Scientist: How can a nanobody grip a surface where oily and aromatic side chains sit among charges of both signs? The target is a PemK-like protein: MAHFDFGEVYWIEKSFDDDPEQSKLRPAIIVGKENDDLILVATTTQGPEDPPKPYDQFKFPILNWRKAGLTEPSWCLCLVLIELPKEALQKCIGKMDERDYEILLDFLETVHG

The starting nanobody, numbered sequentially rather than by an antibody scheme, is: DVQLVESGGGLVQAGGSLGLSCAASGTIVKTEFVGWYRQAPGKQREMVATSISGQPPEYADSAKGRFTISRDNAKNTVYLQMNSLKPEDTAVYYCNYHRLTRDFDELEYWGQGTQVTVSS

Co-folded model of the target and the binder:
Amino acid sequence: MAHFDFGEVYWIEKSFDDDPEQSKLRPAIIVGKENDDLILVATTTQGPEDPPKPYDQFKFPILNWRKAGLTEPSWCLCLVLIELPKEALQKCIGKMDERDYEILLDFLETVHG
Amino acid sequence: DVQLVESGGGLVQAGGSLGLSCAASGTIVKTEFVGWYRQAPGKQREMVATSISGQPPEYADSAKGRFTISRDNAKNTVYLQMNSLKPEDTAVYYCNYHRLTRDFDELEYWGQGTQVTVSS
């Protein structure tokens, strides 16, 4: 029943909270599939800093973030991959621009090999 | 939370070697990024060596071929082996840890530093 396409952006609820504070839904992008699980890359609105933090080297800018359905400039946290069954997808909020997505896939290959 | 304790500093003759250790304690999650930095008198703190999971170590040009960063994850300890020491290596050496929270915030921790003095 659940339909998806690669490059689509979904709200993903984090299921592992170490802090009693509420966790928020966060946008993530479908970038692959293994067996019955989807592979998504997490996003953040915390861009690279000056001087850069260690994880800034793994941040990929989503240039056309409005087309992706995002409300502010955002980056993919390419070190952080999320595996979910397709049944865990909730609301699609957009789809990455095709050019942004193609470059993202190349970048993911350099990070993960 | 995480506490970092450096050790292994001291006085050494030029050409000698020292091994630094940084023990991490407290609430330990996967150690993602570890680094050694140094600050000489009157200078800014500079990177010496860094290691991030799944990536090759990186070294400052001044350290390449002489210094080696390594980890013992079972002991939550990171090391800096320093060989062929020069007087310009004299500095306070700090270890640095970064980790991502489950909310993808990056947290940073610094040790208090250990003095390394290289005499000619």
């Amino acid at each position: 029943m659940a339909h998806f396409d690669f490059g689509e952006v979904y709200w993903i609820e984090k299921s592992f909270d170490d802090d009693p504070e509420q966790s928020k839904l966060r946008p993530a992008i479908i970038v692959g599939k293994e067996n019955d699980d989807l592979i998504l890359v997490a996003t953040t609105t915390q861009g690279p800093e000056d001087p850069p933090k260690p994880y800034d080297q793994f941040k990929f800018p989503i240039l056309n973030w409005r087309k992706a359905g995002l409300t502010e400039p955002s980056w993919c946290l390419c070190l952080v991959l999320i595996e979910l069954p397709k049944e865990a997808l909730q609301k699609c909020i957009g789809k990455m621009d095709e050019r942004d997505y193609e470059i993202l896939l190349d970048f993911l290959e350099t990070v993960h090999g | 939370d995480v506490q970092l304790v450096e050790s292994g500093g001291g006085l050494v003759q030029a050409g000698g070697s020292l091994g630094l250790s940084c023990a991490a304690s407290g609430t330990i999650v996967k150690t993602e990024f570890v680094g050694w930095y140094r600050q000489a008198p009157g200078k800014q703190r500079e990177m010496v060596a860094t290691s991030i999971s799944g990536q090759p170590p990186e070294y400052a040009d001044s350290a390449k071929g002489r210094f080696t960063i390594s980890r013992d994850n079972a002991k939550n300890t990171v090391y800096l082996q320093m060989n062929s020491l020069k007087p310009e290596d004299t500095a306070v050496y700090y270890c640095n840890y970064h980790r991502l929270t489950r909310d993808f915030d990056e947290l940073e921790y610094w040790g208090q530093g250990t003095q390394v003095t290289v005499s000619s």

Colleague: It has to cover nonpolar patches while leaving nearby charges with partners or water. Every structure and binding verdict here comes from computation, not experiment.

Scientist: Take E32D+Q55F+D103G. In the binder, E32 of CDR1 touches target Y55, Q55 of CDR2 touches target F58, and D103 of CDR3 makes a salt bridge to target K14 and a backbone hydrogen bond to target R26. What happens?

Colleague: The mutant ranks higher and becomes the current lead. Binder F55 spans target F58, L79 and V111, while D32 only grazes target Y55 and G103 keeps just the backbone bond. Binder T31 gains a backbone bond to target Y55 and contact with L79, and binder F33 reaches target F58. Wider nonpolar coverage may outweigh the lost salt bridge, though no substitution is isolated.

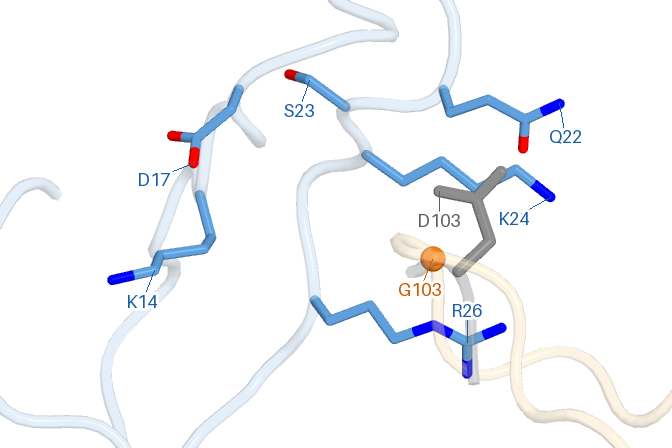
D103G near target K14 and R26, with the old side chain gray, the new orange and target residues blue. Dashes in these pictures mark polar contacts in a single prediction; the text goes by what most predictions agree on, which may be fewer bonds.

Scientist: What about F55L+L100I+E106K? Binder F55 covers that nonpolar patch. In CDR3, L100 rests on target Y55 and L77, while E106 touches target Y55 and pairs with K53 and K59, close to acidic D56.

Colleague: It ranks far lower, so the lead stands. No reliable pose emerges. Lysine facing two target lysines could be costly, as could reshaping two nonpolar contacts.

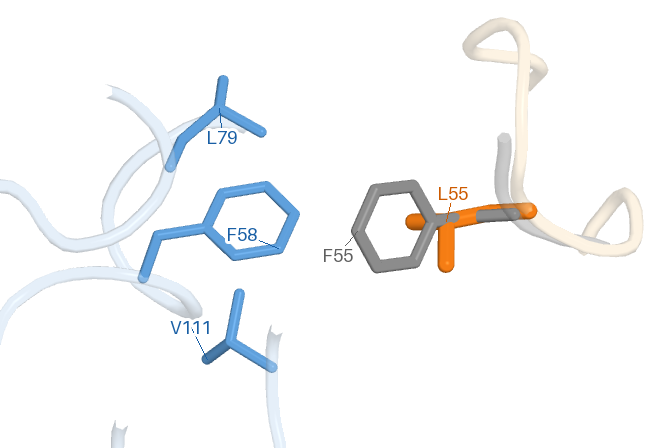
F55L laid onto the earlier pose, beside target F58, L79 and V111.

Scientist: And D105Y+E106L? Binder D105 only brushes target R26 and Q46, and E106 holds those lysines.

Colleague: This is expected to reduce affinity sharply, and is dropped. The binder cannot be placed with confidence. Removing two acids may weaken attraction to this basic region.

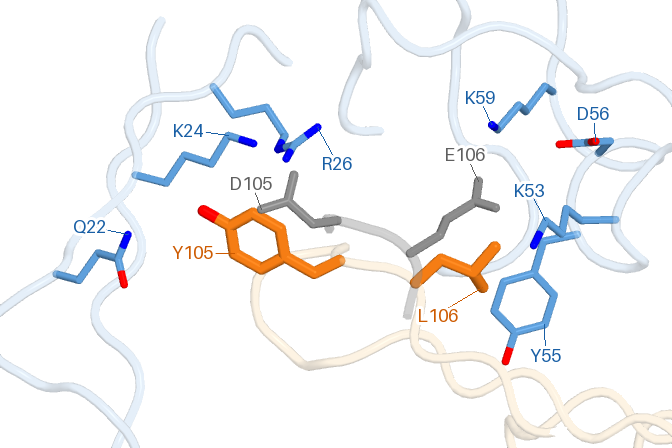
D105Y+E106L near target K24, R26, K53 and K59.

Scientist: How does I52V+F55G fare? Both sit in CDR2, I52 against target L79 and F55 across target F58, L79 and V111.

Colleague: It badly underperforms in silico, leaving the lead unchanged. There is no dependable complex to inspect, but both substitutions remove nonpolar bulk, probably uncovering the patch.

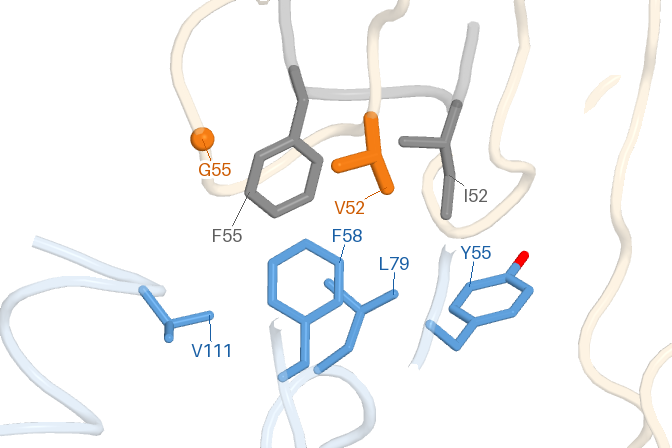
I52V+F55G beside target F58, L79 and V111.

Scientist: Consider F55Y+E106G, which adds a hydroxyl to the binder ring on that patch and removes the acid facing target K53 and K59.

Colleague: That ranks far below the lead and is discarded. The pose is uncertain, so I cannot separate the possible cost of burying a hydroxyl from that of lost salt bridges or a looser loop.

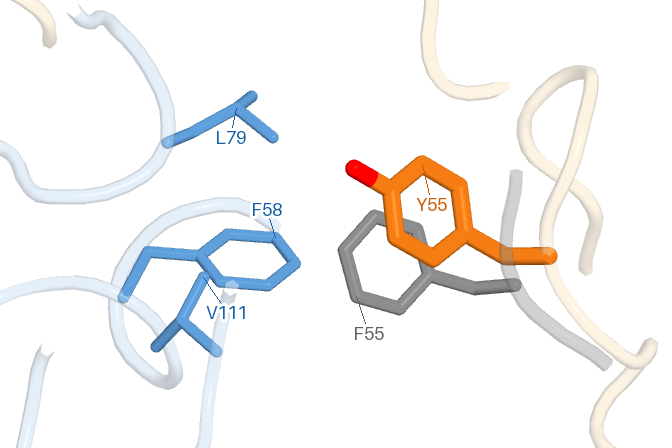
F55Y laid onto the earlier pose, with target F58, L79 and V111.

Scientist: What of F33I+R102E? Binder F33, in CDR1, contacts target P54, Y55 and F58, and R102, in CDR3, forms a salt bridge with target D18.

Colleague: The modelled interface improves, making this the current lead. Binder I33 retains target P54 and Y55, while E102 lies against target F16, near D17. Trading a salt bridge for neighbouring like charges looks unfavourable, so the contacts do not readily explain the gain.

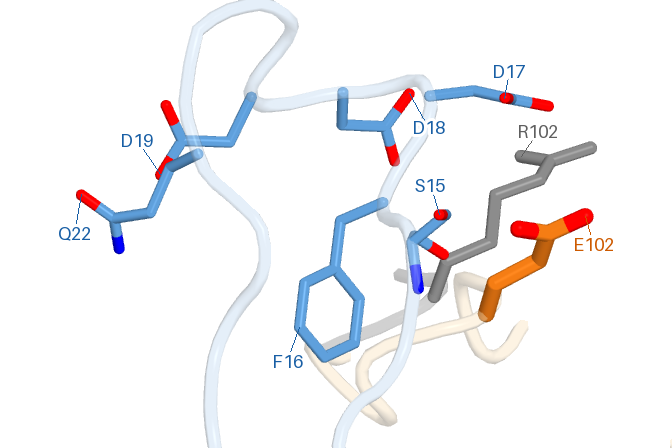
R102E beside target F16, D17 and D18.

Scientist: And D32S+G103Q+F104L? Binder D32 grazes target Y55, G103 bonds through its backbone to target R26, and F104 nestles among target R26, A42, L77, V80 and I82.

Colleague: The modelled interface deteriorates, and the lead stays. Binder S32 remains marginal, Q103 touches target K24 but loses the backbone bond, and L104 keeps only target V80. A poorly filled pocket and the missing bond are both plausible causes.

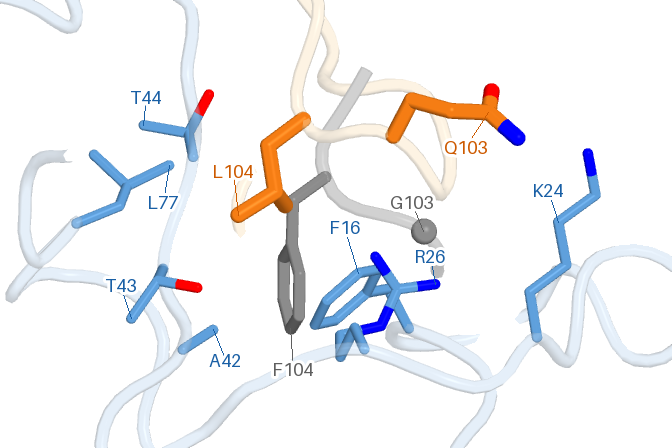
G103Q+F104L among target K24, R26, A42 and L77.

Scientist: Within CDR3, what does R99M+T101D+E102R do? R99 skims target Y55, T101 has no lasting contact, and E102 sits by target F16 and D17.

Colleague: Predicted affinity falls steeply, so none is kept. No trustworthy pose remains to explain why, or to single out a substitution.

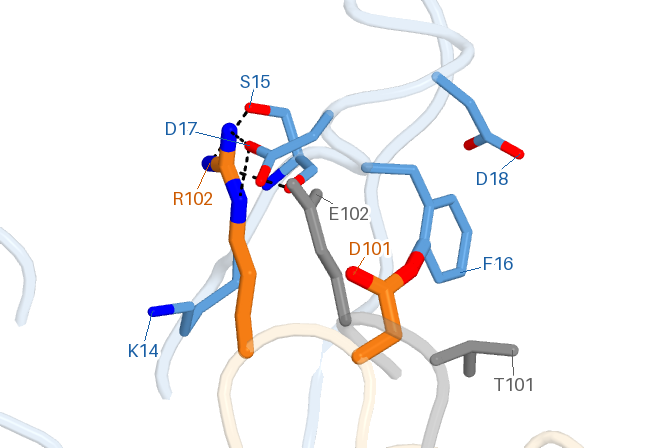
T101D+E102R near target F16, D17 and D18.

Scientist: How about H98N alone? This CDR3 histidine leans on target P54 and Y55, with a backbone hydrogen bond to the latter.

Colleague: It is expected to enhance affinity and joins the current lead. Binder N98 preserves those contacts, and D105 gains a salt bridge to target R26. Perhaps the smaller polar side chain lets the loop settle more favourably.

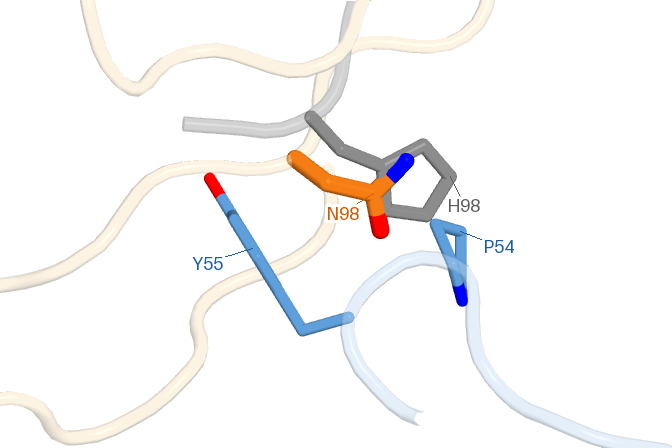
H98N beside target P54 and Y55.

Scientist: And F104Y? The binder's phenylalanine now contacts target R26, A42, V80 and I82.

Colleague: The ranking is essentially unchanged, so phenylalanine stays. Tyrosine holds target A42 and V80, and binder E102 loses target F16. An aromatic ring apparently still suits the pocket, with no clear benefit from the hydroxyl.

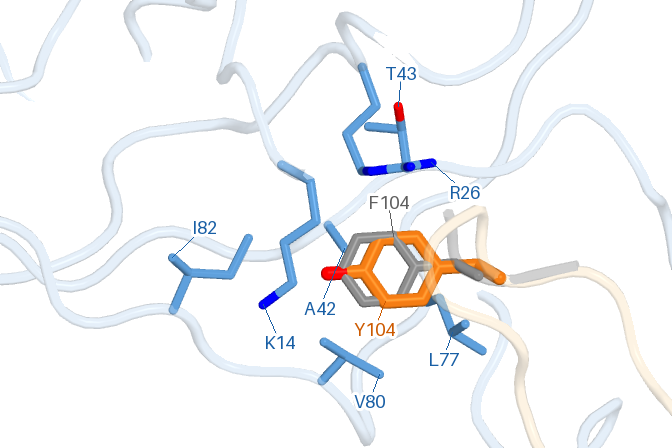
F104Y among target R26, A42, V80 and I82.

Scientist: What happens with T31S+F55W+G103S? Binder T31 bonds to target Y55 and touches L79, binder F55 covers its patch, and G103 bonds to target R26.

Colleague: This mutant ranks lower and is set aside. Both serines keep the backbone bonds and W55 retains target F58 and V111, but neither S31 nor W55 reaches target L79. Binder E102 also loses target F16, and binder D105 its hydrogen bond to target Q46. Poorer coverage of L79 may contribute.

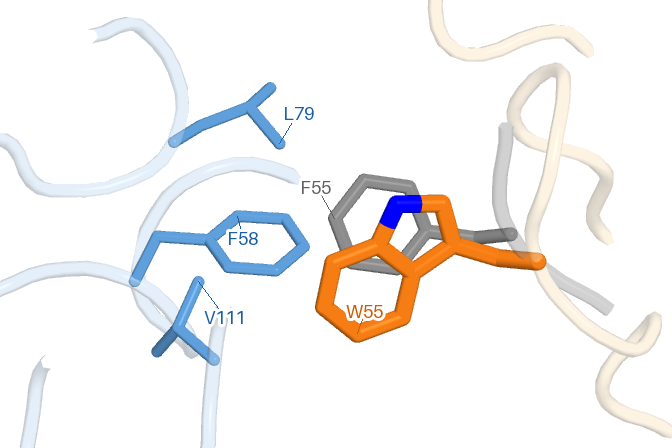
F55W beside target F58, L79 and V111.

Scientist: Consider I52L+T101D. Binder I52 now touches target F58, while T101 still lacks a steady partner.

Colleague: The pair outperforms the current lead in silico and replaces it. Binder L52 contacts both target F58 and L79, and D101 lightly brushes target F16 and K24. Leucine's different branching may fit the patch better, and an acid may suit the nearby lysine, but their shares are unresolved.

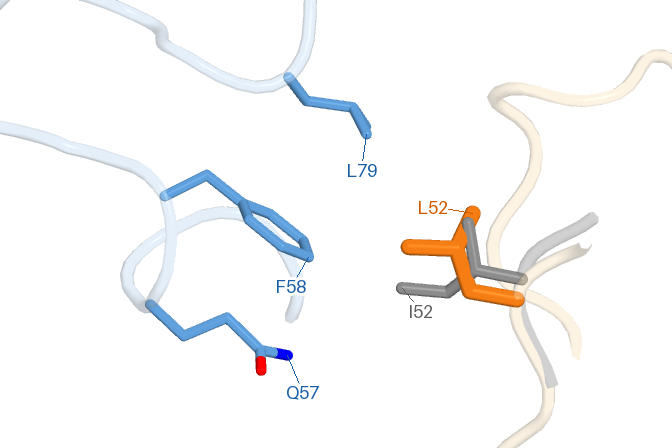
I52L near target Q57, F58 and L79.

Scientist: What about F55L+F104M+E106Y? These binder positions face, respectively, the target's F58 patch, its pocket around V80, and its K53, Y55 and K59.

Colleague: A large loss of affinity is predicted, so the lead holds. No convincing pose appears. Replacing both aromatic rings along with the acid may weaken too many attachments at once.

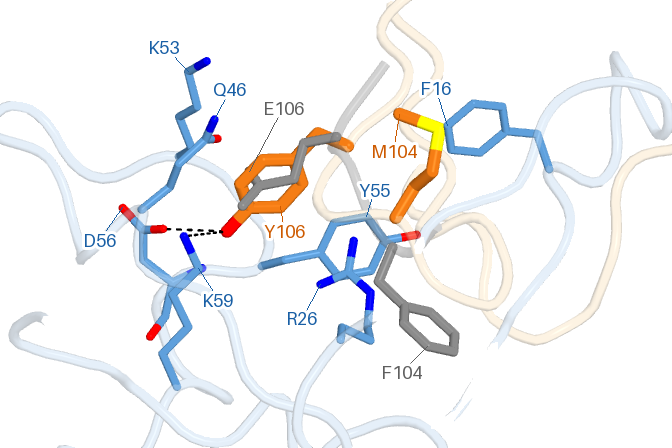
F104M+E106Y near target R26, K53, Y55 and K59.

Scientist: And F104Y+E106I? Binder F104 fills that pocket, while E106 pairs with both target lysines and rests on target Y55.

Colleague: It ranks about level with the lead, which is retained. Binder Y104 keeps the pocket contacts, and I106 still touches target Y55. Binder E108 now pairs with target K53, binder D101 with target K24, and binder E102 bonds to the target's D17 backbone. However, binder T31 loses target L79, and binder D105 its bond to target Q46. So the E106 salt bridges appear dispensable here, perhaps because other acids compensate.

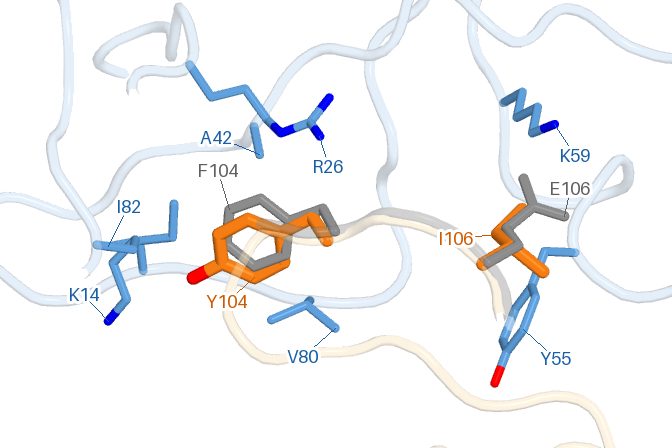
F104Y+E106I with target R26, Y55, K59 and V80.

Scientist: How does I33W+N98V+L100F fare? Binder I33 and N98 both contact target P54 and Y55, N98 also through a backbone bond, and L100 touches target Y55 and L77.

Colleague: The modelled interface deteriorates severely, and the mutant is rejected. Its placement is unreliable, but two larger rings and a branched valine could crowd the space around target Y55.

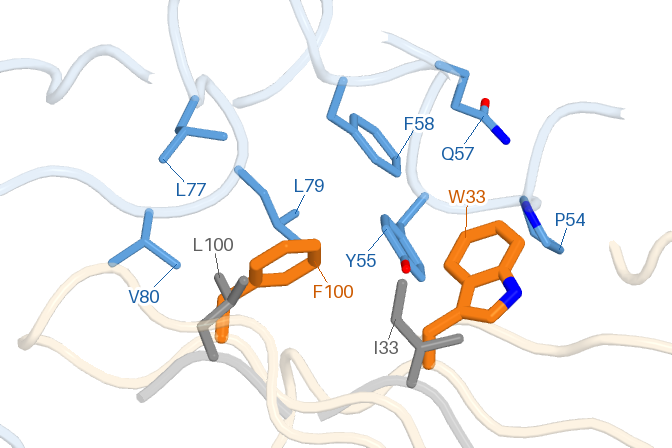
I33W+L100F around target P54, Y55 and L77.

Scientist: What about T31N+F104Y? Binder T31 has its backbone bond to target Y55 and its contact with L79, and F104 occupies the target's V80 pocket.

Colleague: Predicted affinity stays about the same, and so the lead remains. Both new residues preserve those contacts. Binder R99 gains a backbone bond to target Y55 and binder D101 a salt bridge to target K24, while binder D105 loses its bond to target Q46. These shifts may roughly cancel.

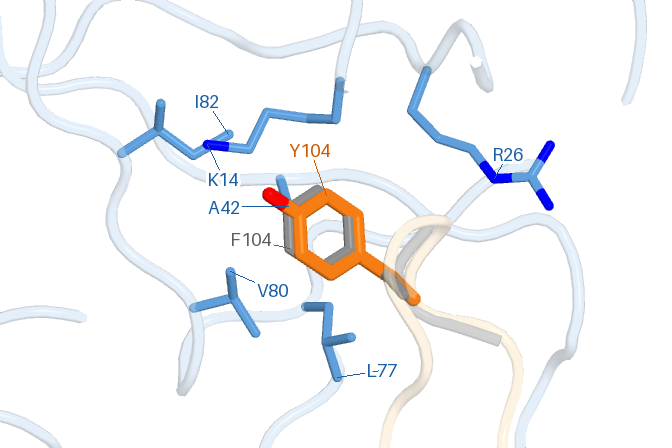
F104Y beside target R26, A42, V80 and I82.

Scientist: Which design comes out best overall?

Colleague: The one carrying E32D+F33I+I52L+Q55F+H98N+T101D+R102E+D103G. It ranks far higher than the start, although confidence in its predicted interface is only moderate. Its sequence is: DVQLVESGGGLVQAGGSLGLSCAASGTIVKTDIVGWYRQAPGKQREMVATSLSGFPPEYADSAKGRFTISRDNAKNTVYLQMNSLKPEDTAVYYCNYNRLDEGFDELEYWGQGTQVTVSS

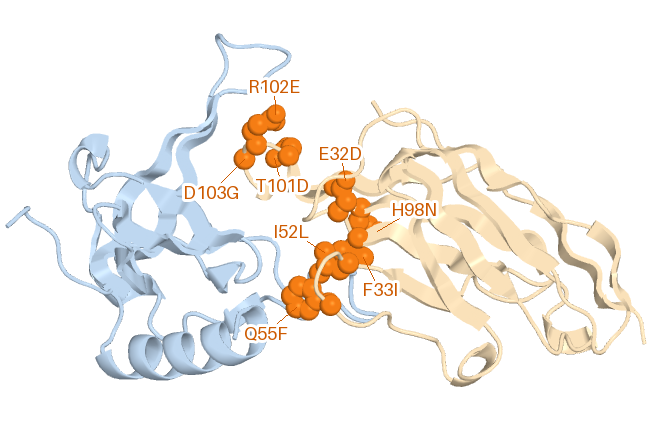
The whole final complex, target pale blue and binder pale orange, with side chains that differ from the start as orange spheres.

Scientist: So what does this target want from a binder?

Colleague: The predictions favor two aromatic anchors. One is phenylalanine at binder position 55, supported by leucine at 52, over target F58, L79 and V111. The other is phenylalanine or tyrosine at binder position 104, against target R26, A42, V80 and I82.

Around target P54 and Y55, they favor modestly sized binder residues: threonine or asparagine at 31, isoleucine at 33, leucine at 100 and asparagine at 98, the only gain traced to a single substitution. Glycine at binder position 103 preserves the backbone bond to target R26. Acids in CDR3 complement the target's bases, with binder D105 facing K24 and R26 and binder E106 facing K53 and K59, although isoleucine at 106 is tolerated alongside F104Y.

The predictions argue against replacing binder F55, giving up the ring at 104, adding bulk around target Y55, or removing the acids at binder positions 105 and 106 together. Those warnings all come from combined substitutions, so each remains an inference.